The target is acyl carrier protein from Actinomycetes: MSTDMGTDVGTDVLKDIVGMLVDVVGEDFLLDLDVGLDTTFNEDLALESIEFVALAEKLQRRYGERVEFAAFIAGMDLDQIMRMTVGDLVRHVESRLRPAGL

The starting binder is a nanobody, numbered sequentially along its chain: QVQLQESGGGLVQAGGSLRLSCAASGNTFNILRMGWYRQAPGKEREFVASINSDGGTNYADSVKGRFTISRDNAKNTVYLQMNSLKPEDTAVYYCAVLLLRILSGLRVKSYWGQGTQVTVSS

The two are predicted to dock like this:
Amino acid sequence: MSTDMGTDVGTDVLKDIVGMLVDVVGEDFLLDLDVGLDTTFNEDLALESIEFVALAEKLQRRYGERVEFAAFIAGMDLDQIMRMTVGDLVRHVESRLRPAGL
Amino acid sequence: QVQLQESGGGLVQAGGSLRLSCAASGNTFNILRMGWYRQAPGKEREFVASINSDGGTNYADSVKGRFTISRDNAKNTVYLQMNSLKPEDTAVYYCAVLLLRILSGLRVKSYWGQGTQVTVSS
């Protein structure tokens, strides 16, 4: 996406993900919150698997089936899931939101 | 950075009302959520209310129906209208914002005011 459009898709996706994390985990999550692209869901955020499933469901409702979350997760082994970062998710969503024609 | 200035605390009788204000200054275009938390003596800080940039609100169960969060976008100010106050509402009330930072990479971080005392006497 060109910056001439005035919107950074990655920035908007990060905002959505953090908002959804607060909704899934609860408002106490905001205590000392500091989330970046290098933040891991497991180690840094201590996100439980059921909470991650809830996050994935919110993202699919927000962005639609073209995000292909089931395929994204199915392509990962346990070690990759345990090390997944917020940035990995942002980049996946960004790649699915790009216009056709690349 | 954002700076937060709380006001409106004080002493009030049970059943009374107070309105807290929190004025945000600085980079207010990147504020995603504003909210109020409180801490009573000897207790942990707890959530009270929040308001998203799109106007969506959330409340702790203990304050639903009595407290109302709102914001004035022109003044970058969030308010907490507290009605039907109880002695159990006595606490220091903290304003919080969830802010997107760009300069250190993309990060979303919470920032806090210094707090304002609310005391509800019986």

All structures here are modelled, and every effect on binding is computed from them rather than measured.

Should the binder with L100V and I102R bind worse than the starting design? No, it is predicted to bind better, and becomes the incumbent. In CDR3, V100 keeps leucine's contact with target K15. Where I102 had no steady partner, R102 forms a salt bridge with target D8 and a hydrogen bond to T11. That probably helps, though neither change is tested alone.

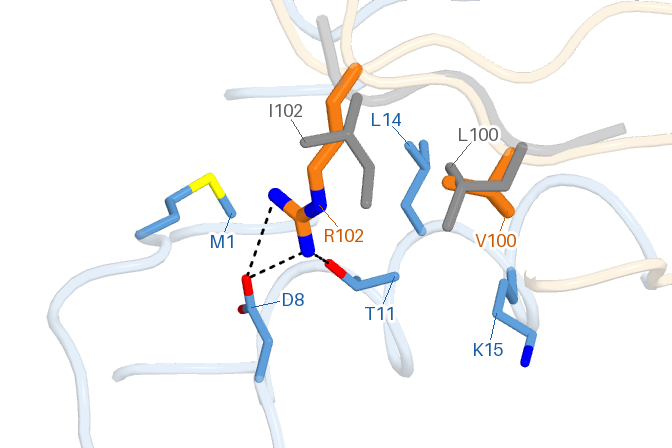
L100V and I102R near target D8, T11 and K15, with old side chains gray, new ones orange and target residues blue. Here and below, any dashes link polar atoms that lie close in one sampled model; the description keeps to bonds found in a majority of the models.

True or false: R33S with L106R would cost some binding. True, a large loss is predicted, with no reliable placement of the binder. Serine is too short and neutral to replace CDR1 R33's salt bridges with target D23 and E27. In CDR3, arginine puts charge where L106 lay against target T11 and L14.

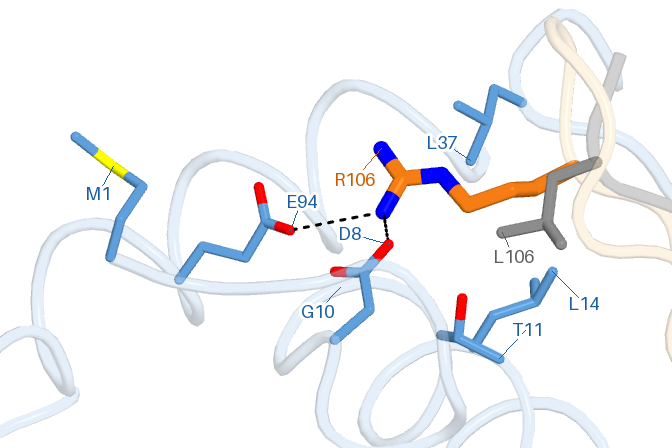
L106R near target T11, L14 and L37.

Suppose V108A and K109R were introduced into CDR3. What would happen? Binding would probably weaken greatly, and the modelled complex is uncertain. V108 touched target L14 and V18, and K109 paired with target D34. Alanine offers less nonpolar surface and arginine keeps the charge, but their effects cannot be separated.

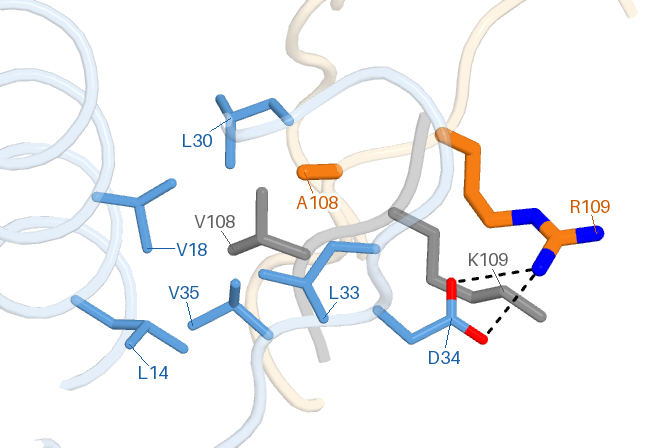
V108A and K109R near target L14, V18 and D34.

Can L98S, R102Y, L106F and V108I together be regarded as beneficial? No, they are predicted to be highly detrimental, leaving no trustworthy structure. These CDR3 changes remove the leucine that met target L30 and L33, drop the charge facing D8, and enlarge the side chains beside L14. Any could contribute.

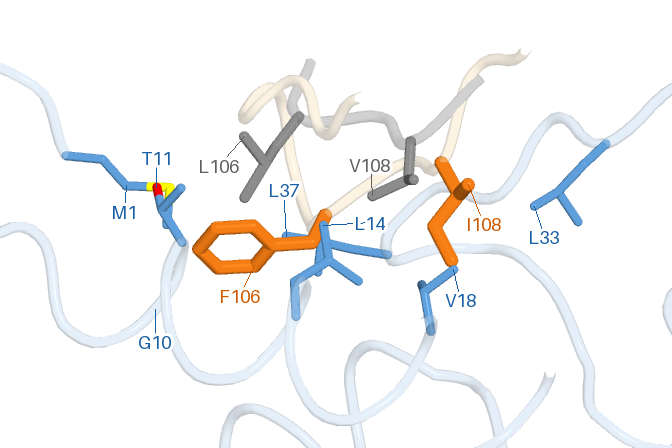
L106F and V108I laid onto the earlier design's pose, near target T11, L14 and V18.

Would a candidate with L32S, R33F, L106M and S110T bind worse than the incumbent? Yes, it is expected to. S32 still touches target K15, but F33 meets G19 in place of arginine's acidic partners. M106 shifts from target L14 toward G10 and L37, while T110 keeps only part of serine's hydrogen bonding. Binder K109 also loses its salt bridge, so weaker polar pairing may be responsible.

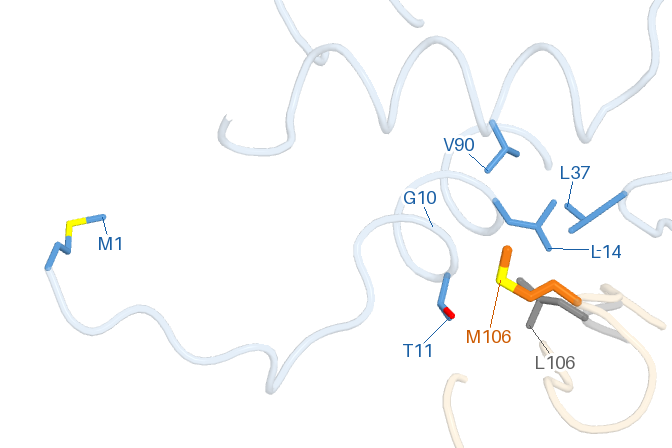
L106M near target G10, T11, L14 and L37.

True or false: L32I, R33F, R102E and K109R would reduce binding. True, a loss is predicted. I32 preserves the contact with target K15, and R109 the salt bridge with D34. F33 rests against target E27 and L30 without arginine's charge pairing. E102 finds no steady partner, plausibly because target D8 repels it.

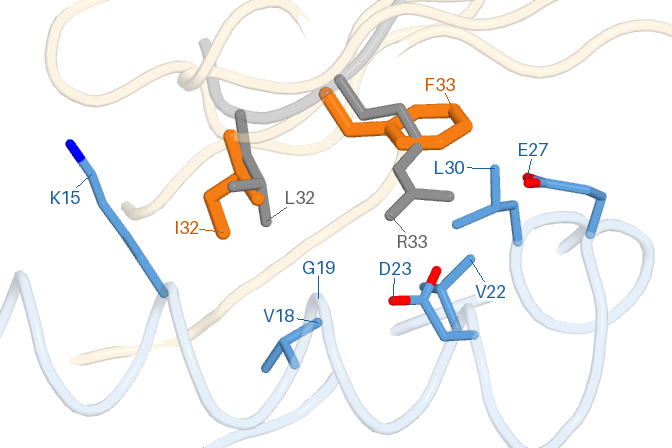
R33F and L32I near target K15, V22, E27 and L30.

What if CDR3 took V100T, R102L, L106I and R107L? Binding would likely fall sharply, and no dependable arrangement emerges. Leucines cannot replace the salt bridges from R102 to target D8 and from R107 to D34 and D38. Threonine also adds polarity beside target K15, and isoleucine reshapes the contact with L14.

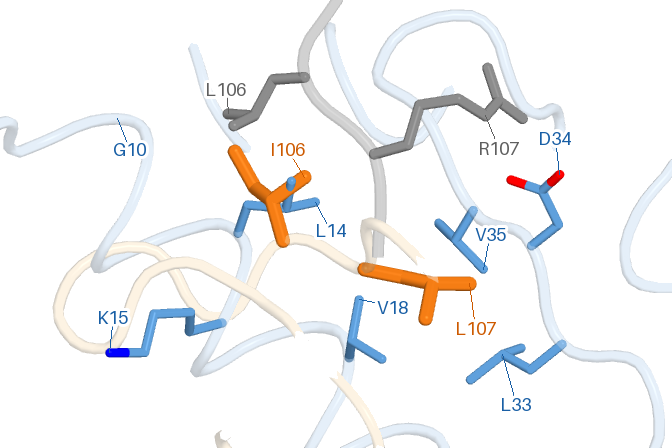
R107L and L106I laid onto the earlier design's pose, near target L14, D34 and V35.

Does S50G with R107M help engage the target? No, the pair is predicted to be detrimental. In CDR2, glycine lacks the hydroxyl that bonded to target E27. M107 still reaches target D34 and G36 but cannot form salt bridges, and binder R33 loses its bridge to D23. The acidic surface seems to need polar partners.

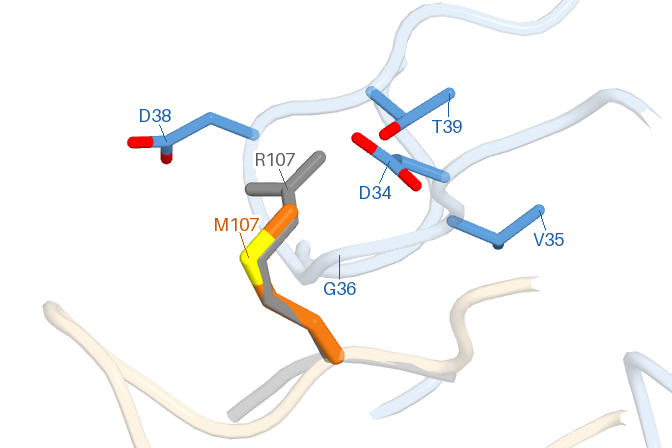
R107M near target D34, G36 and D38.

Should V108S with S110T bind worse than the incumbent? Yes, far worse in the prediction. S108 adds a hydrogen bond to the backbone of target V35 but loses L14, suggesting that a hydroxyl suits this nonpolar patch poorly. T110 loses the bonds to target L33, and binder K109 lets go of D34.

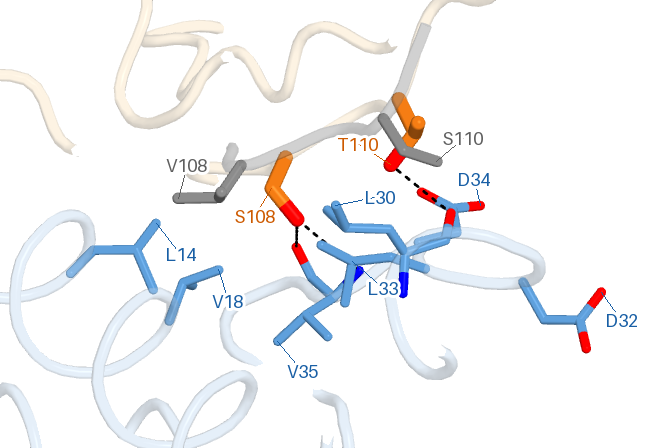
V108S and S110T near target L14, V18, L33 and V35.

True or false: R102I with L106W would give up some binding. True, according to the model. W106 retains target T11 and L14 and adds L37, while the restored I102 loses the links to D8 and T11. The lost arginine may outweigh the broader contact, or tryptophan may fit awkwardly.

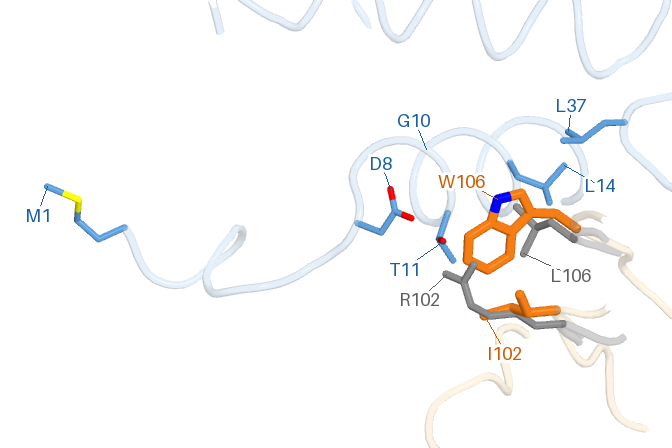
L106W and R102I near target D8, T11, L14 and L37.

Suppose the binder carried L106E and R107A. How would it fare? Binding would probably weaken severely, and the binder's position becomes unclear. Glutamate brings negative charge to the contact with target L14, while alanine removes the positive charge facing D34 and D38. Both seem ill suited to an acidic target.

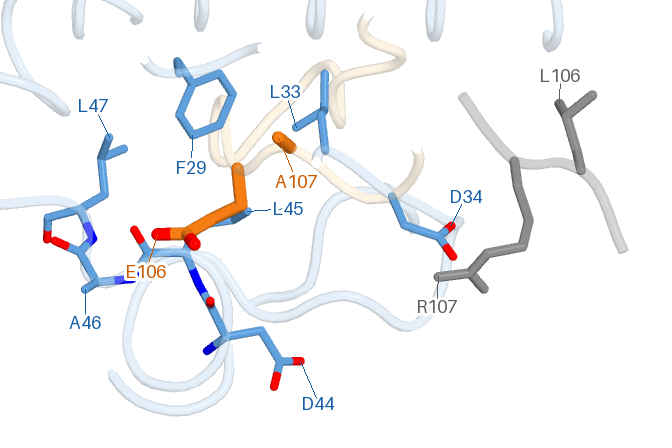
R107A and L106E laid onto the earlier design's pose, near target L33, D34 and D44.

Are N30L and R33Y in CDR1 beneficial? No, they are expected to weaken binding. Like the asparagine before it, binder L30 only grazes the target around T11. Y33 keeps target V22 but gives up the salt bridges, and binder Y37 and V100 lose contacts too, with little apparent compensation.

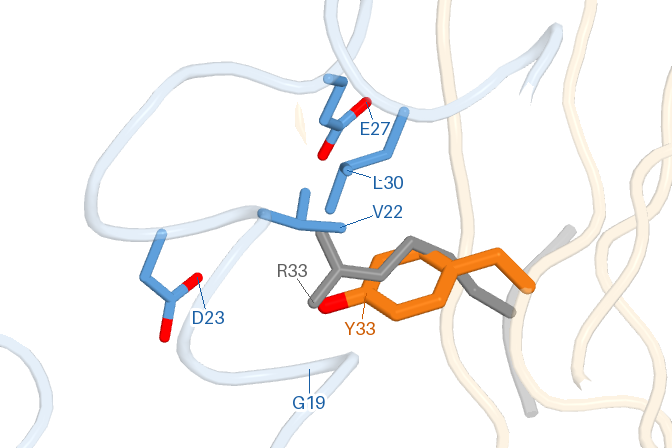
R33Y near target V22, D23 and E27.

Would T28V, L32V, R33F and V108A leave the binder worse off? No, this candidate is predicted to bind better and becomes the incumbent. Position 28 still has no steady contact, V32 keeps target K15, and F33 keeps V22 without the salt bridges. A108 preserves contact with target L14 and V18 and the backbone bond to V35. Binder N30 gains target T11 and K15, and binder L98 gains V18, so smaller side chains may allow a closer fit. R33F and V108A both appeared in losing candidates, so their value seems to depend on the accompanying changes.

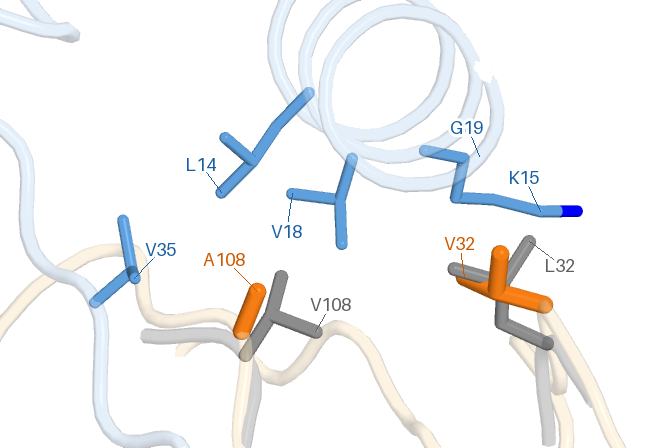
V108A and L32V near target L14, K15, V18 and V35.

True or false: V32Q, R102I, K109R and S110F would cost binding. True, the predicted loss is large, with no convincing complex. Glutamine alters the contact with target K15, isoleucine cannot pair with D8, and R109 at least keeps its charge. Phenylalanine may crowd the backbone of target L30 and L33, where serine bonded.

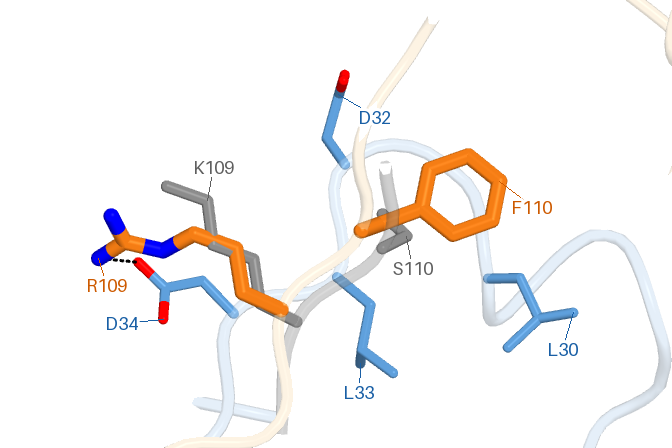
S110F and K109R near target L30, L33 and D34.

What would L98V with V100L do? Binding would probably weaken. The shorter V98 only brushes target V18, L30 and L33, which leucine contacted well. L100 meets the same target residues as valine (T11, L14 and K15), but binder L106 loses G10 and L37. Leucine's reach seems more useful at 98 than at 100.

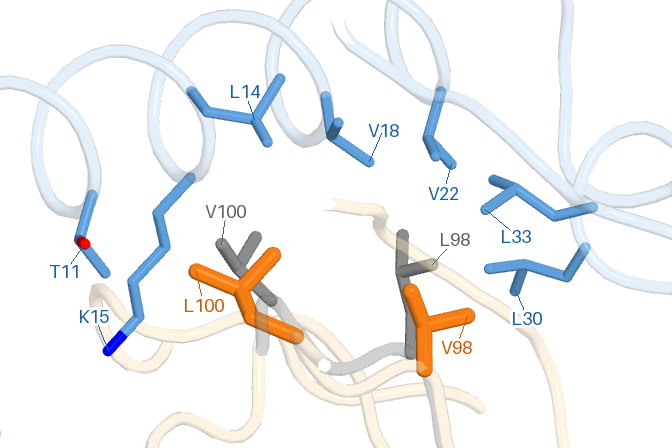
V100L and L98V near target L14, K15, V18, L30 and L33.

Can V100R with R102K be counted as helpful? No, the pair is predicted to be very harmful, and the binding geometry is unresolved. Lysine could in principle still pair with target D8. R100, however, puts bulk and positive charge beside target L14 and K15, making it the likelier cause.

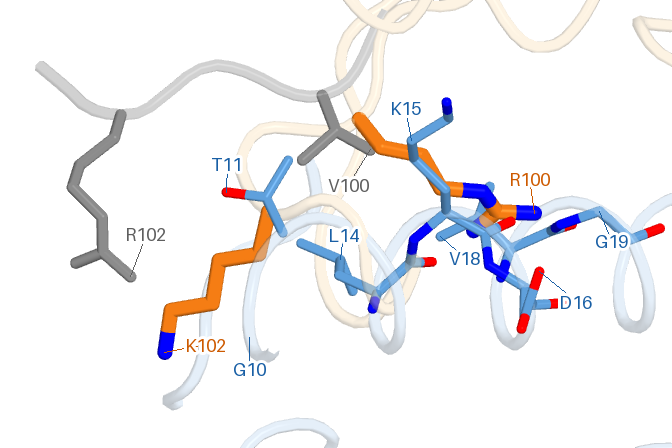
V100R and R102K laid onto the earlier design's pose, near target T11, L14 and K15.

Should G56R with S110G bind worse than the incumbent? No, it is predicted to bind better, and both changes are kept. In CDR2, R56 reaches from a previously unengaged position to form a salt bridge with target D23, once a partner of binder R33. G110 gives up serine's hydrogen bonds, while binder F33 and A96 gain target L31, and N30 and V32 lose K15. The new bridge, a slight repositioning, or both may explain the gain.

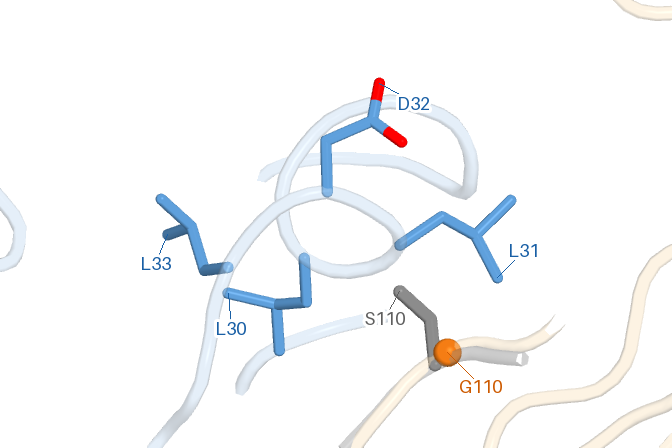
S110G near target L30, L31 and L33.

This last candidate is the best overall and is predicted to bind far better than the start, with a confidently modelled interface. It carries T28V, L32V, R33F, G56R, L100V, I102R, V108A and S110G: QVQLQESGGGLVQAGGSLRLSCAASGNVFNIVFMGWYRQAPGKEREFVASINSDGRTNYADSVKGRFTISRDNAKNTVYLQMNSLKPEDTAVYYCAVLLVRRLSGLRAKGYWGQGTQVTVSS

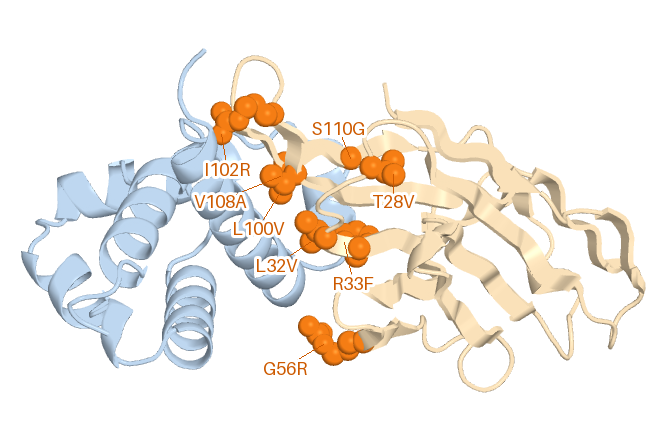
The final complex, with the target pale blue, the binder pale orange and side chains that differ from the start as orange spheres.

What does this target want from a binder? The predictions favor a nonpolar center bordered by partners for its acidic residues. Binder L98, a compact V100, L106 and a small A108 cover the target's helical surface around L14, V18 and L30, with residue 108 also bonding to the backbone of V35. Binder F33, Y37, A96 and W112 gather around target L31.

Around that center, the models favor arginines at binder 56, 107 and 45, facing target D23, D34 and D32, and hydrogen bond donors at binder 50 and 58 for target E27. R102 is worth keeping, since every candidate replacing it fares worse, although its bridge to target D8 is absent from the final model.

The predictions argue against charge at binder 100 or 106, polarity at 108, shortening 98, removing the charge at 107, and bulk at 110. Because the changes always come in groups, each of these preferences remains an inference.